# Nanobody mutants against the SH3 domain-containing protein from Planctomycetaceae bacterium

Target, SH3 domain-containing protein (possibly one domain of it): MNIESARATCWYLALTIAVWFLADSVVEAQLVGSTAKLAKTVLLRVENDVVGQLDADTVVTIARVQGNWLWVQNAEGKAGWVQLADIKLPDATTNAPPAVSQVSQQNGYLIGWMGSVHATTLHEHIRLLSDLQKAQPREVESVIQRARLVSLQTKQLRELLESSSESSDRSIAEAKNLQELVAILRLVEAESETLQTMVLFPSSESRSKFEDAMRKTSDQLQRLARQGRAAQPEGTSD

Starting nanobody, numbered sequentially along the chain: DVQLVESGGGLVQPGGSLRLSCAASESIAGILRLAWYRQGPGEQRELVAVIFKGGTTGYADSVKGRFTISRDNAKNMVYLLMSNLRPEDTAVYYCNRNPNAPWGQGTQVTVSS

The predicted pose of the binder on its target:
């Protein structure tokens, strides 16, 4: 097995992991364990049975995610399934990522590699949302809310990597590599924005802008992968 | 909650121009999406234009080429520049982050000859 074949396999494994863990990974990462307000009065469901009702603006805790369904519970212990479309999503992240000091103390190469894998995962999640929209063109709000969650997670990751690149613990080369990832994450943000625009205002122009954004991100991820191969320690066997 | 207050509406002749303003009570710099909606007499509220934090914009076909949405994060303002106005643009215009957020009072735009 040559080095180029092993790197291609690594990218395919990363993509496969992204698909299998992206089942609801972005929603789970943003919502599980948090509280949210209901956007409207909703019926609570358990196995297709209506077991109760919660009023608009009720604060609920989100415990599980399964597709477009969230298992929620209010302060009084009423619990059941509601739809993702029925909650108020944050406009900005209110949950802090892992402590910045912990990230800044970690090996810059490891942070860069994990950030690259995560950036690839977010990029592929945007492609998946586009495919879902094609298959279910009337599911506009669900796709929009999922794209917003991708944007929030992308913003969180970008801010974390940007702070890490500014740490006094980083070499010039490590800081530069992290800044390149930050730039790629801005392209992922543009993918999410152009996807949402294409869904809200479908046209050949909006589709072309989305596809151009996807291509730009893909090209930069591939360039980053080639740089990683070039920078990899050679002669580890001595 | 961020409060959004619309202003700048009025009576205008067909072919005229108006600039609507949306003032935010808090910083909008972190808000991922801001939009203008309108509701004509007896009609449902419709999305007119959207602007994202990264600067991406989108427009309904009925207003594309005539309306321009912009945001000024330093002033906490969102704008809708409306040009070449038509009678069918007559509506109450609303600024909002998303359909589930609280709606403001809106600002009336009336285009009549």
């Amino acid at each position: 097995m040559n080095i180029e074949s092993a790197r291609a396999t690594c990218w395919y494994l990363a993509l496969t992991i992204a698909v299998w863990f992206l089942a609801d990974s972005v929603v789970e990462a943003q919502l599980v364990g948090s509280t949210a307000k209901l956007a409207k009065t909703v019926l609570l469901r358990v196995e297709n049975d209506v077991v109760g009702q919660l009023d608009a603006d009720t604060v609920v805790t989100i415990a599980r995610v399964q597709g477009n369904w969230l298992w929620v519970q209010n302060a009084e212990g009423k619990a059941g399934w509601v739809q993702l479309a029925d909650i108020k999503l944050p406009d900005a992240t209110t949950n802090a990522p892992p402590a910045v000091s912990q990230v800044s103390q970690q090996n810059g190469y490891l942070i860069g590699w994990m950030g690259s894998v995560h950036a690839t995962t977010l990029h592929e999640h945007i492609r998946l949302l586009s495919d879902l929209q094609k298959a279910q063109p009337r599911e506009v709000e669900s796709v929009i809310q999922r794209a917003r969650l991708v944007s929030l997670q992308t913003k969180q990751l970008r801010e974390l990597l940007e702070s890490s690149s500014e740490s006094s613990d980083r070499s010039i080369a490590e800081a530069k590599n992290l800044q390149e990832l930050v730039a790629i994450l801005r392209l992922v943000e543009a993918e999410s924005e152009t996807l949402q625009t294409m869904v809200l205002f479908p046209s050949s122009e909006s589709r072309s802008k989305f596809e151009d954004a996807m291509r730009k991100t893909s090209d930069q991820l591939q360039r980053l992968a080639r740089q990683g191969r070039a920078a990899q320690p050679e002669g580890t066997s001595d | 909650d961020v409060q959004l207050v619309e202003s700048g509406g009025g009576l205008v002749q067909p072919g005229g121009s108006l600039r609507l303003s949306c003032a935010a009570s808090e910083s909008i710099a972190g808000i991922l999406r801001l939009a203008w909606y309108r509701q004509g007499p007896g009609e449902q509220r419709e999305l007119v234009a959207v602007i994202f934090k990264g600067g991406t914009t989108g427009y309904a076909d009925s207003v594309k080429g005539r309306f321009t949405i912009s945001r000024d994060n330093a002033k906490n303002m969102v704008y809708l520049l409306m040009s070449n106005l038509r009678p069918e643009d007559t509506a109450v215009y609303y600024c909002n982050r998303n359909p589930n957020a609280p709606w403001g009072q809106g600002t009336q735009v009336t285009v009549s000859s």

Every structure and every outcome on this page is computed; nobody has measured binding for any of these designs.

## 1. p.Leu32Val and p.Asn100Gly

This mutant shortens a CDR1 side chain and strips one from CDR3. Predicted binding is strongly reduced, so the template stays as it is. In the template, the binder's Leu32 packs against the target's Leu152, and the binder's Asn100 rests on Ala39 in a target loop. Val32 has only a slight contact with the target's Asp91, and Gly100 scarcely meets Ala39. The likely reason is lost contact surface, since both new residues are smaller. The mutant cannot say which loss matters more.

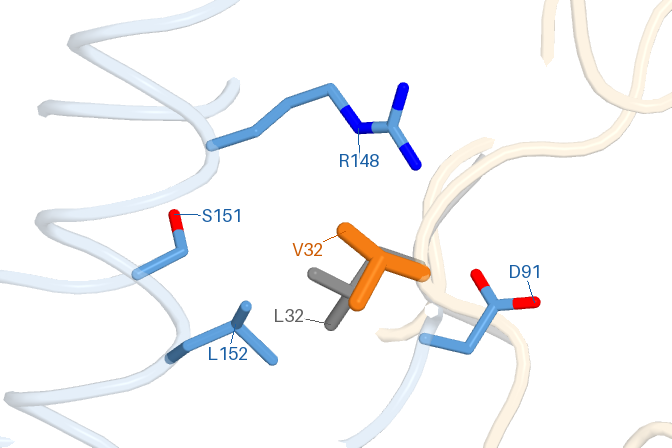
Close-up of p.Leu32Val near the target's Asp91, Arg148, Ser151 and Leu152, with the old side chain gray, the new one orange and the target's residues blue. Each close-up shows one of several predicted models, with close polar atoms joined by dashes; only those that persist from model to model count as bonds in the text.

## 2. p.Val50Asp and p.Thr57Asp

Both replacements put an acidic side chain into CDR2. The pair is predicted to impair binding severely, and the template is kept. Val50 of the binder packs on the target's Phe201, a greasy loop residue. Asp50 instead forms a salt bridge with the target's Arg148, while residue 57 trades a faint touch on the target's Thr197 for one on Arg148. The whole binder also settles in a different pose. Presumably a charged side chain is a poor partner for Phe201, and the new salt bridge does not make up for the loss.

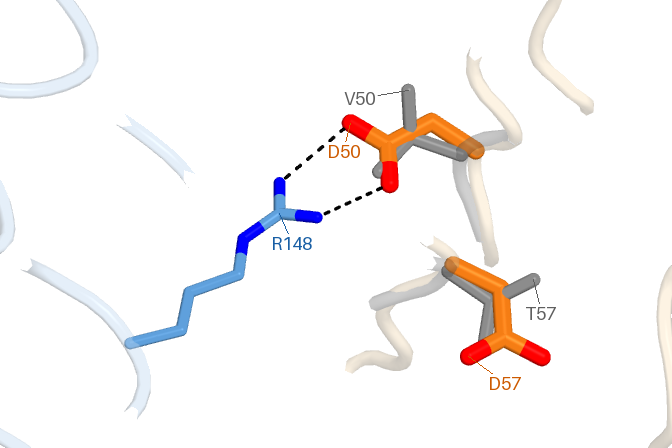
Close-up of p.Val50Asp and p.Thr57Asp beside the target's Arg148, with the old binder laid onto the new pose.

## 3. p.Leu34Met and p.Gly54Ser

Here one replacement falls in CDR1 and the other in CDR2. Predicted affinity is lower, and the template remains unchanged. Neither Leu34 nor Met34 has a steady contact with the target. At position 54, the glycine's backbone hydrogen-bonds to the target's Glu193, on a helix; with serine, the side chain makes a hydrogen bond to that same residue. The contact is therefore swapped rather than lost, and the contacts alone do not explain the drop.

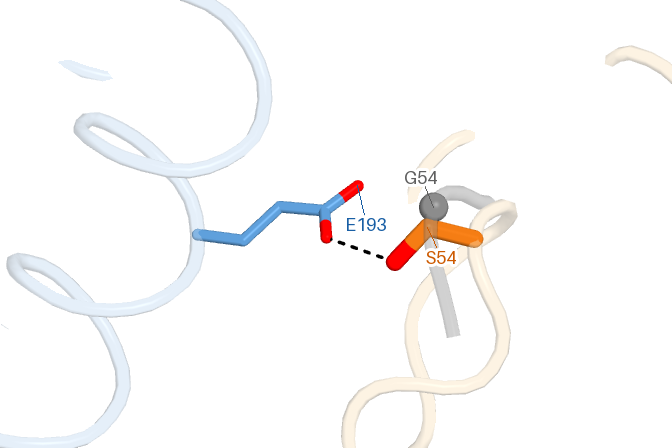
Close-up of p.Gly54Ser beside the target's Glu193.

## 4. p.Phe52Met and p.Gly55Phe

In this CDR2 mutant, an aromatic ring leaves position 52 and another arrives at position 55. Predicted binding falls sharply, and the template carries on. Phe52 of the binder packs on the target's Glu193 and Gln196, whereas Gly55 only grazes Glu193. With both replacements in place, the model no longer settles on a trustworthy placement, so no new contacts can be read. Losing the ring at position 52 may be part of the cause, but the pair does not separate the two effects.

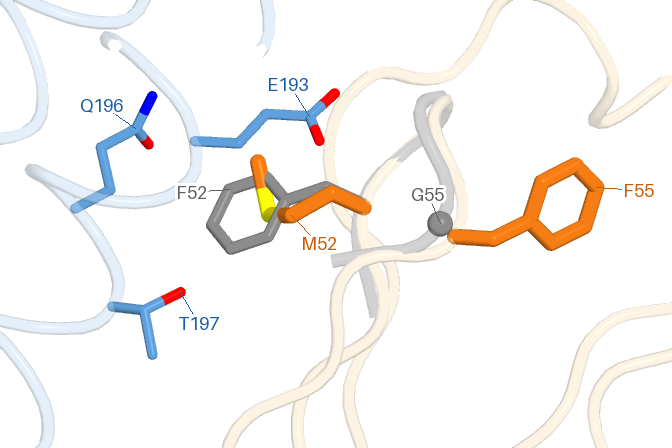
Close-up of p.Phe52Met and p.Gly55Phe near the target's Glu193, Gln196 and Thr197, with the mutant laid onto the earlier design's pose.

## 5. p.Ile31Tyr, p.Phe52His and p.Asn100Tyr

This mutant changes one residue in each of the three CDRs. It is predicted to diminish binding by a wide margin, and the template holds. Before the change, the binder's Ile31 lightly touches the target's Asp91, Phe52 packs on Glu193 and Gln196, and Asn100 packs on Ala39. Afterwards the predicted complex is too uncertain to interpret. Histidine is smaller and more polar than phenylalanine, which may weaken the CDR2 contact, though any of the three replacements could be responsible.

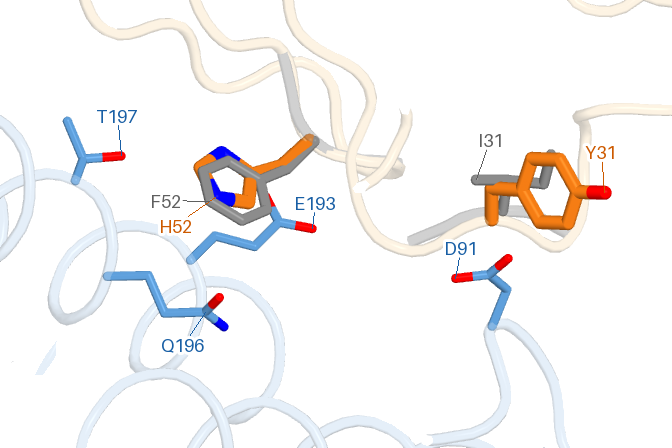
Close-up of p.Phe52His and p.Ile31Tyr near the target's Asp91, Glu193, Gln196 and Thr197, with the mutant laid onto the earlier design's pose.

## 6. p.Val50Asn and p.Gly58His

Two CDR2 positions become polar and larger. Predicted affinity is much lower, leaving the template in place. Val50 normally packs on the target's Phe201, and Gly58 lies close to the target's Thr197 and Phe201 with little more than a touch. The model finds no dependable arrangement for the mutant. A polar asparagine probably suits the greasy Phe201 less well than valine does, but histidine at position 58 may contribute as much.

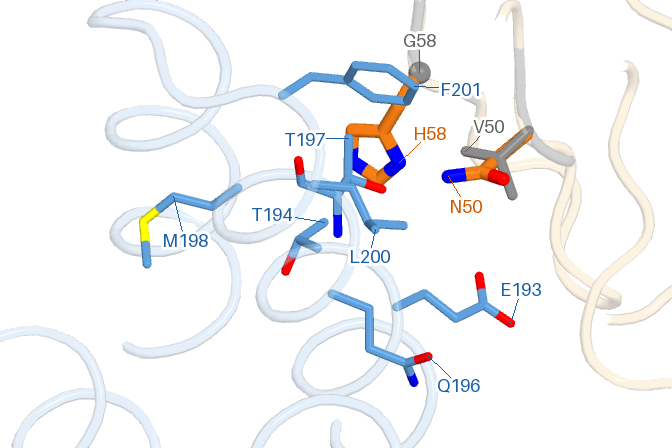
Close-up of p.Gly58His and p.Val50Asn near the target's Glu193, Thr194, Gln196, Thr197, Met198, Leu200 and Phe201, with the mutant laid onto the earlier design's pose.

## 7. p.Leu32Trp, p.Lys53Glu and p.Pro99Arg

CDR1 gains a large aromatic ring, CDR2 reverses a charge, and CDR3 takes on a positive one. Predicted binding is improved, and all three replacements pass into the template. Leu32 packs on the target's Leu152; Trp32 reaches the target's helix residues Ile144 and Arg148 instead. Lys53 sits near the target's Arg158, a like charge, while Glu53 forms a salt bridge with the target's Lys155. Residue 99 has no steady contact either way. The charge reversal is a plausible contributor, because it replaces repulsion with attraction, but the trial does not isolate it.

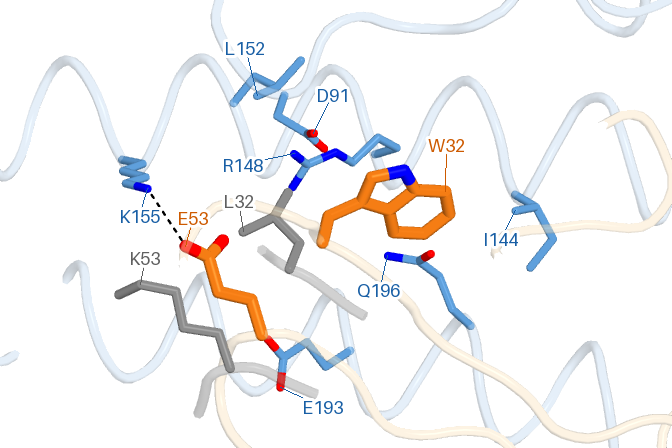
Close-up of p.Leu32Trp and p.Lys53Glu near the target's Asp91, Ile144, Arg148, Leu152, Lys155, Glu193 and Gln196.

## 8. p.Gly58Tyr and p.Arg97Asp

A bulky ring enters CDR2, and a CDR3 charge is inverted. The mutant is predicted to impair binding heavily, so the template does not change. In the template, the binder's Arg97 forms a salt bridge with the target's Asp91, and Gly58 just touches Thr197 and Phe201. The mutant has no reliable pose. Asp97 would bring a negative charge towards the negative Asp91, a likely source of repulsion, although Tyr58 may also do harm.

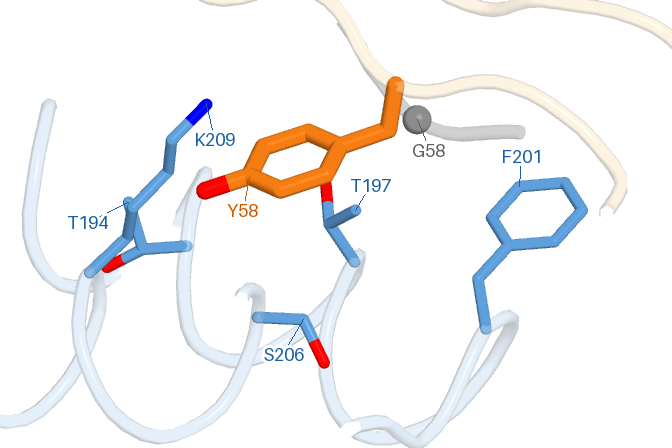
Close-up of p.Gly58Tyr near the target's Thr194, Thr197, Phe201, Ser206 and Lys209.

## 9. p.Gly54Ala and p.Thr57Tyr

This CDR2 pair adds a single methyl group at position 54 and a ring at position 57. Predicted binding is reduced, and the template is retained. Ala54 keeps the backbone hydrogen bond to the target's Glu193, and Tyr57 touches the target's Thr197 as faintly as Thr57 does. With the listed contacts nearly the same, they offer no explanation for the result.

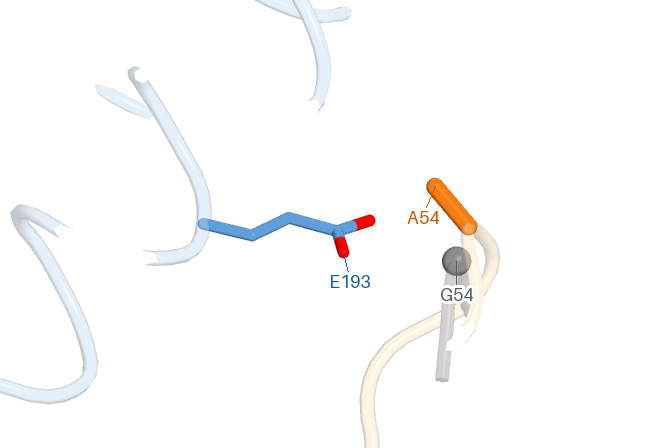
Close-up of p.Gly54Ala beside the target's Glu193.

## 10. p.Gly30Asn and p.Asn100Leu

One replacement lies in CDR1, the other in CDR3. Predicted affinity is lower, and the template stands. Asn30 gains a hydrogen bond to the target's Lys155, where Gly30 has only a slight touch on Asp91. Leu100, however, gives up the packing on the target's Ala39 for a marginal contact with Ala85. The CDR3 loss may outweigh the CDR1 gain, although the two are not tested apart.

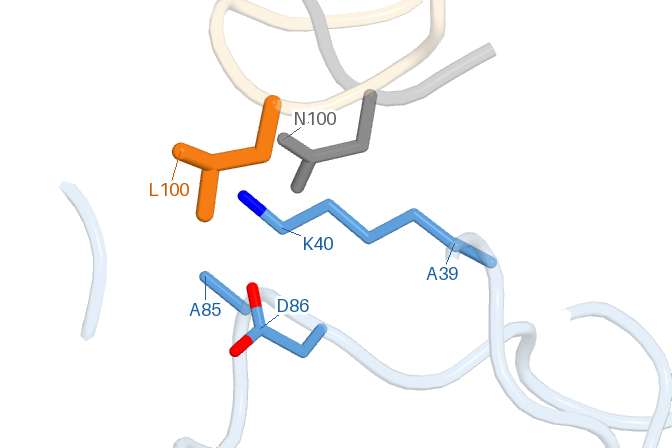
Close-up of p.Asn100Leu near the target's Ala39, Lys40, Ala85 and Asp86.

## 11. p.Arg33Val, p.Arg97Asn and p.Asn100Leu

This mutant removes two positive charges and repeats leucine at position 100. It is predicted to diminish binding, and the template survives. Arg33 barely meets the target's Ile144 and Leu200, and Val33 does no more with Arg148. Asn97 loses the salt bridge to the target's Asp91 and finds no steady partner, while Leu100 leaves Ala39 for a slight touch on Lys88. Trp32 gains packing on the target's Ser151. Loss of the charge pair at position 97 is a reasonable suspect, but not a proven one.

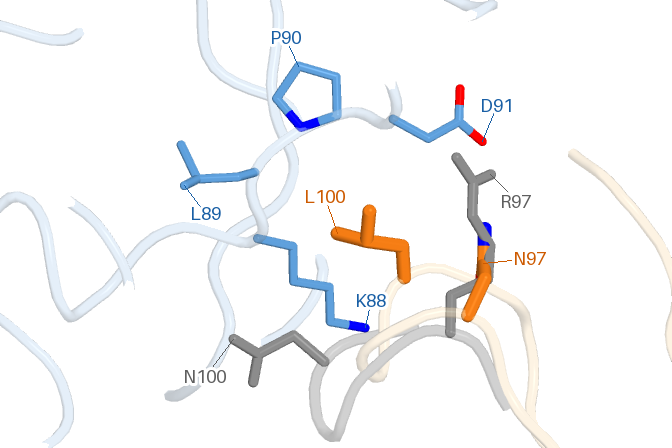
Close-up of p.Asn100Leu and p.Arg97Asn near the target's Lys88, Leu89, Pro90 and Asp91, with the old binder laid onto the new pose.

## 12. p.Gly54Pro and p.Thr56Ser

Both replacements fall in the stretch of CDR2 that faces the target's Glu193. Predicted binding is greatly reduced, and the template is untouched. Gly54 hydrogen-bonds to Glu193 through its backbone. Thr56 does so through both backbone and side chain, and also packs on Glu193 and Thr194. No credible pose emerges for the mutant. Proline's rigidity may disturb this run of backbone contacts, while serine keeps the hydroxyl but loses a methyl group.

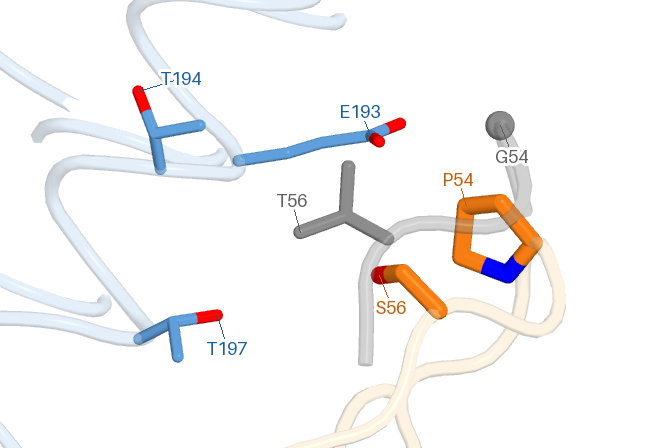
Close-up of p.Thr56Ser and p.Gly54Pro near the target's Glu193, Thr194 and Thr197.

## 13. p.Ile31Val and p.Ala101Gly

Each replacement trims a side chain slightly, one in CDR1 and one in CDR3. The mutant is predicted to boost binding, and it becomes the template. Val31 packs on the target's Asp91, which Ile31 only brushes. Gly101 comes just within reach of the target's Lys88, where Ala101 has no steady contact. The firmer contact at position 31 may help, but these changes are small and explain the gain only in part.

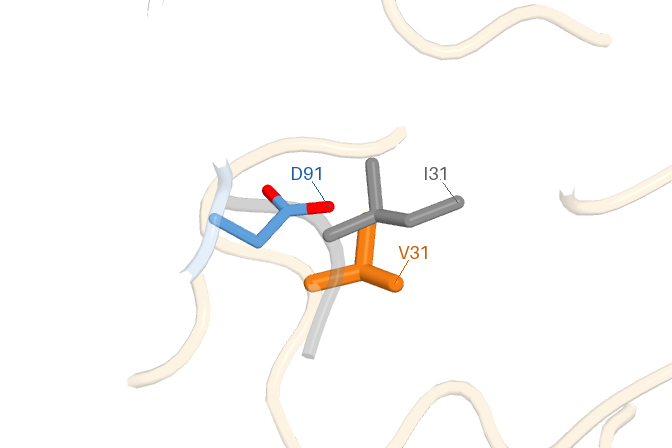
Close-up of p.Ile31Val beside the target's Asp91.

## 14. p.Arg33Phe and p.Gly58Leu

Two larger greasy side chains enter, in CDR1 and CDR2. Predicted affinity is far lower, and the template is kept. Phe33 does pack on the target's Leu200, and Leu58 lightly touches Gln196, Thr197, Leu200 and Phe201. Yet the pose shifts: Trp32 loses its backbone hydrogen bond to the target's Asp91, Val50 comes off Phe201, and Phe52 leaves Glu193 for Ile144. Bulk at position 58 may push the binder out of place, though Phe33 could share the blame.

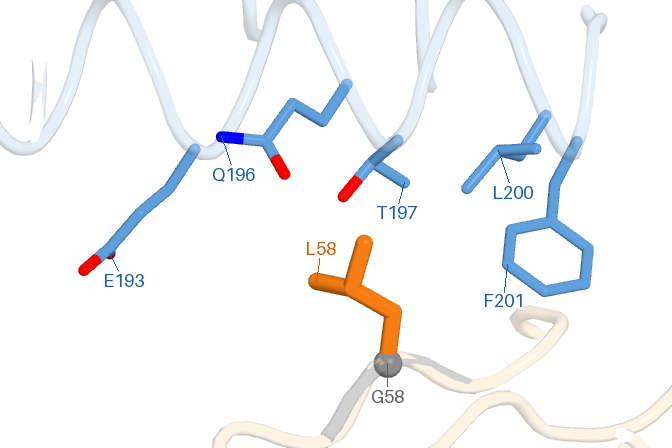
Close-up of p.Gly58Leu near the target's Glu193, Gln196, Thr197, Leu200 and Phe201, with the old binder laid onto the new pose.

## 15. p.Arg33Met and p.Gly55Phe

An uncharged side chain replaces arginine in CDR1, and a ring replaces glycine in CDR2. Predicted binding is improved, and both replacements join the template. Their own contacts stay slight: Met33 touches the target's Leu200, and Phe55 touches Glu193. Elsewhere, the binder's Asp1 gains a salt bridge with the target's Lys37. That pairing of opposite charges may help, but the contacts do not show how the replacements bring it about.

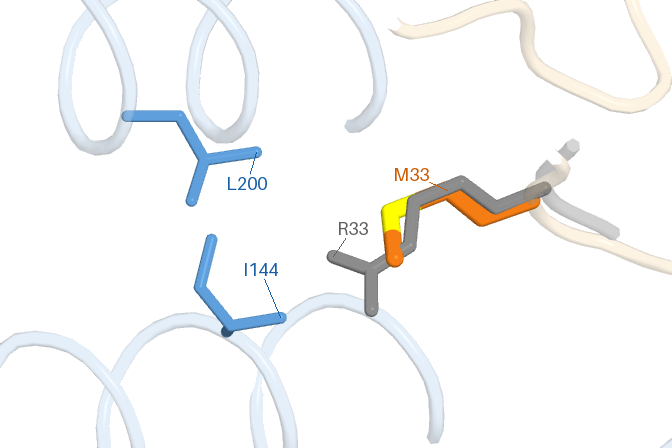
Close-up of p.Arg33Met near the target's Ile144 and Leu200.

## The best design

The mutant from trial 15 is the overall best, with predicted binding far stronger than that of the starting nanobody. It carries p.Ile31Val, p.Leu32Trp, p.Arg33Met, p.Lys53Glu, p.Gly55Phe, p.Pro99Arg and p.Ala101Gly.

Final nanobody: DVQLVESGGGLVQPGGSLRLSCAASESIAGVWMLAWYRQGPGEQRELVAVIFEGFTTGYADSVKGRFTISRDNAKNMVYLLMSNLRPEDTAVYYCNRNRNGPWGQGTQVTVSS

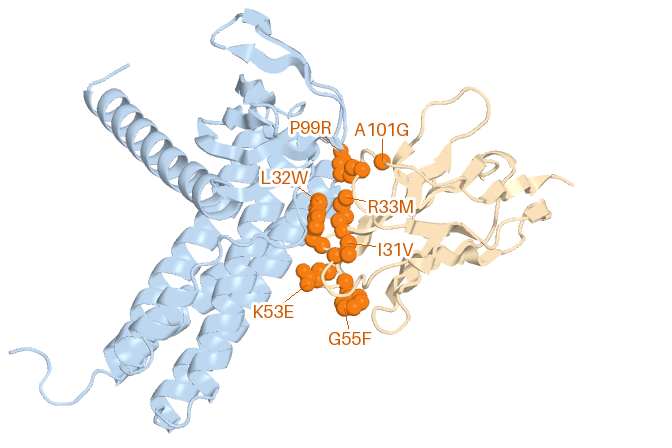
The whole final complex, with the target pale blue, the binder pale orange and the side chains that differ from the start shown as orange spheres.

## What this target wants from a binder

The predictions favor a greasy patch against the target's Leu200 and Phe201, supplied by the binder's Leu47, Val50 and Ala60. Only Val50 is tested, and both polar or charged substitutes coincide with large predicted losses. Phe52 should probably stay aromatic, as methionine and histidine each appear in mutants that fare far worse.

Around the target's Glu193, small Gly54 and hydrogen-bonding Thr56 look worth keeping. Every replacement at position 54 accompanies a loss, even where a hydrogen bond survives. Gly58 is best left small, since histidine, tyrosine and leucine all sit in heavily weakened mutants. Position 55 is more forgiving: phenylalanine appears in one poor mutant and in the best one.

Charges should oppose the target's own. Arg97 faces Asp91, Glu53 faces Lys155, Lys64 faces Glu205 and Asp1 faces Lys37; in the final model Arg99 also pairs with Glu141. In CDR1, a large Trp32 beside a compact, greasy Val31 is favored, and Met33 is the only replacement at its position found in an improved mutant. Asn100 is best kept on Ala39, as glycine, tyrosine and leucine there all come with losses.

Nearly all of this rests on replacements tested together, so each position is a lead to test singly, not a settled rule.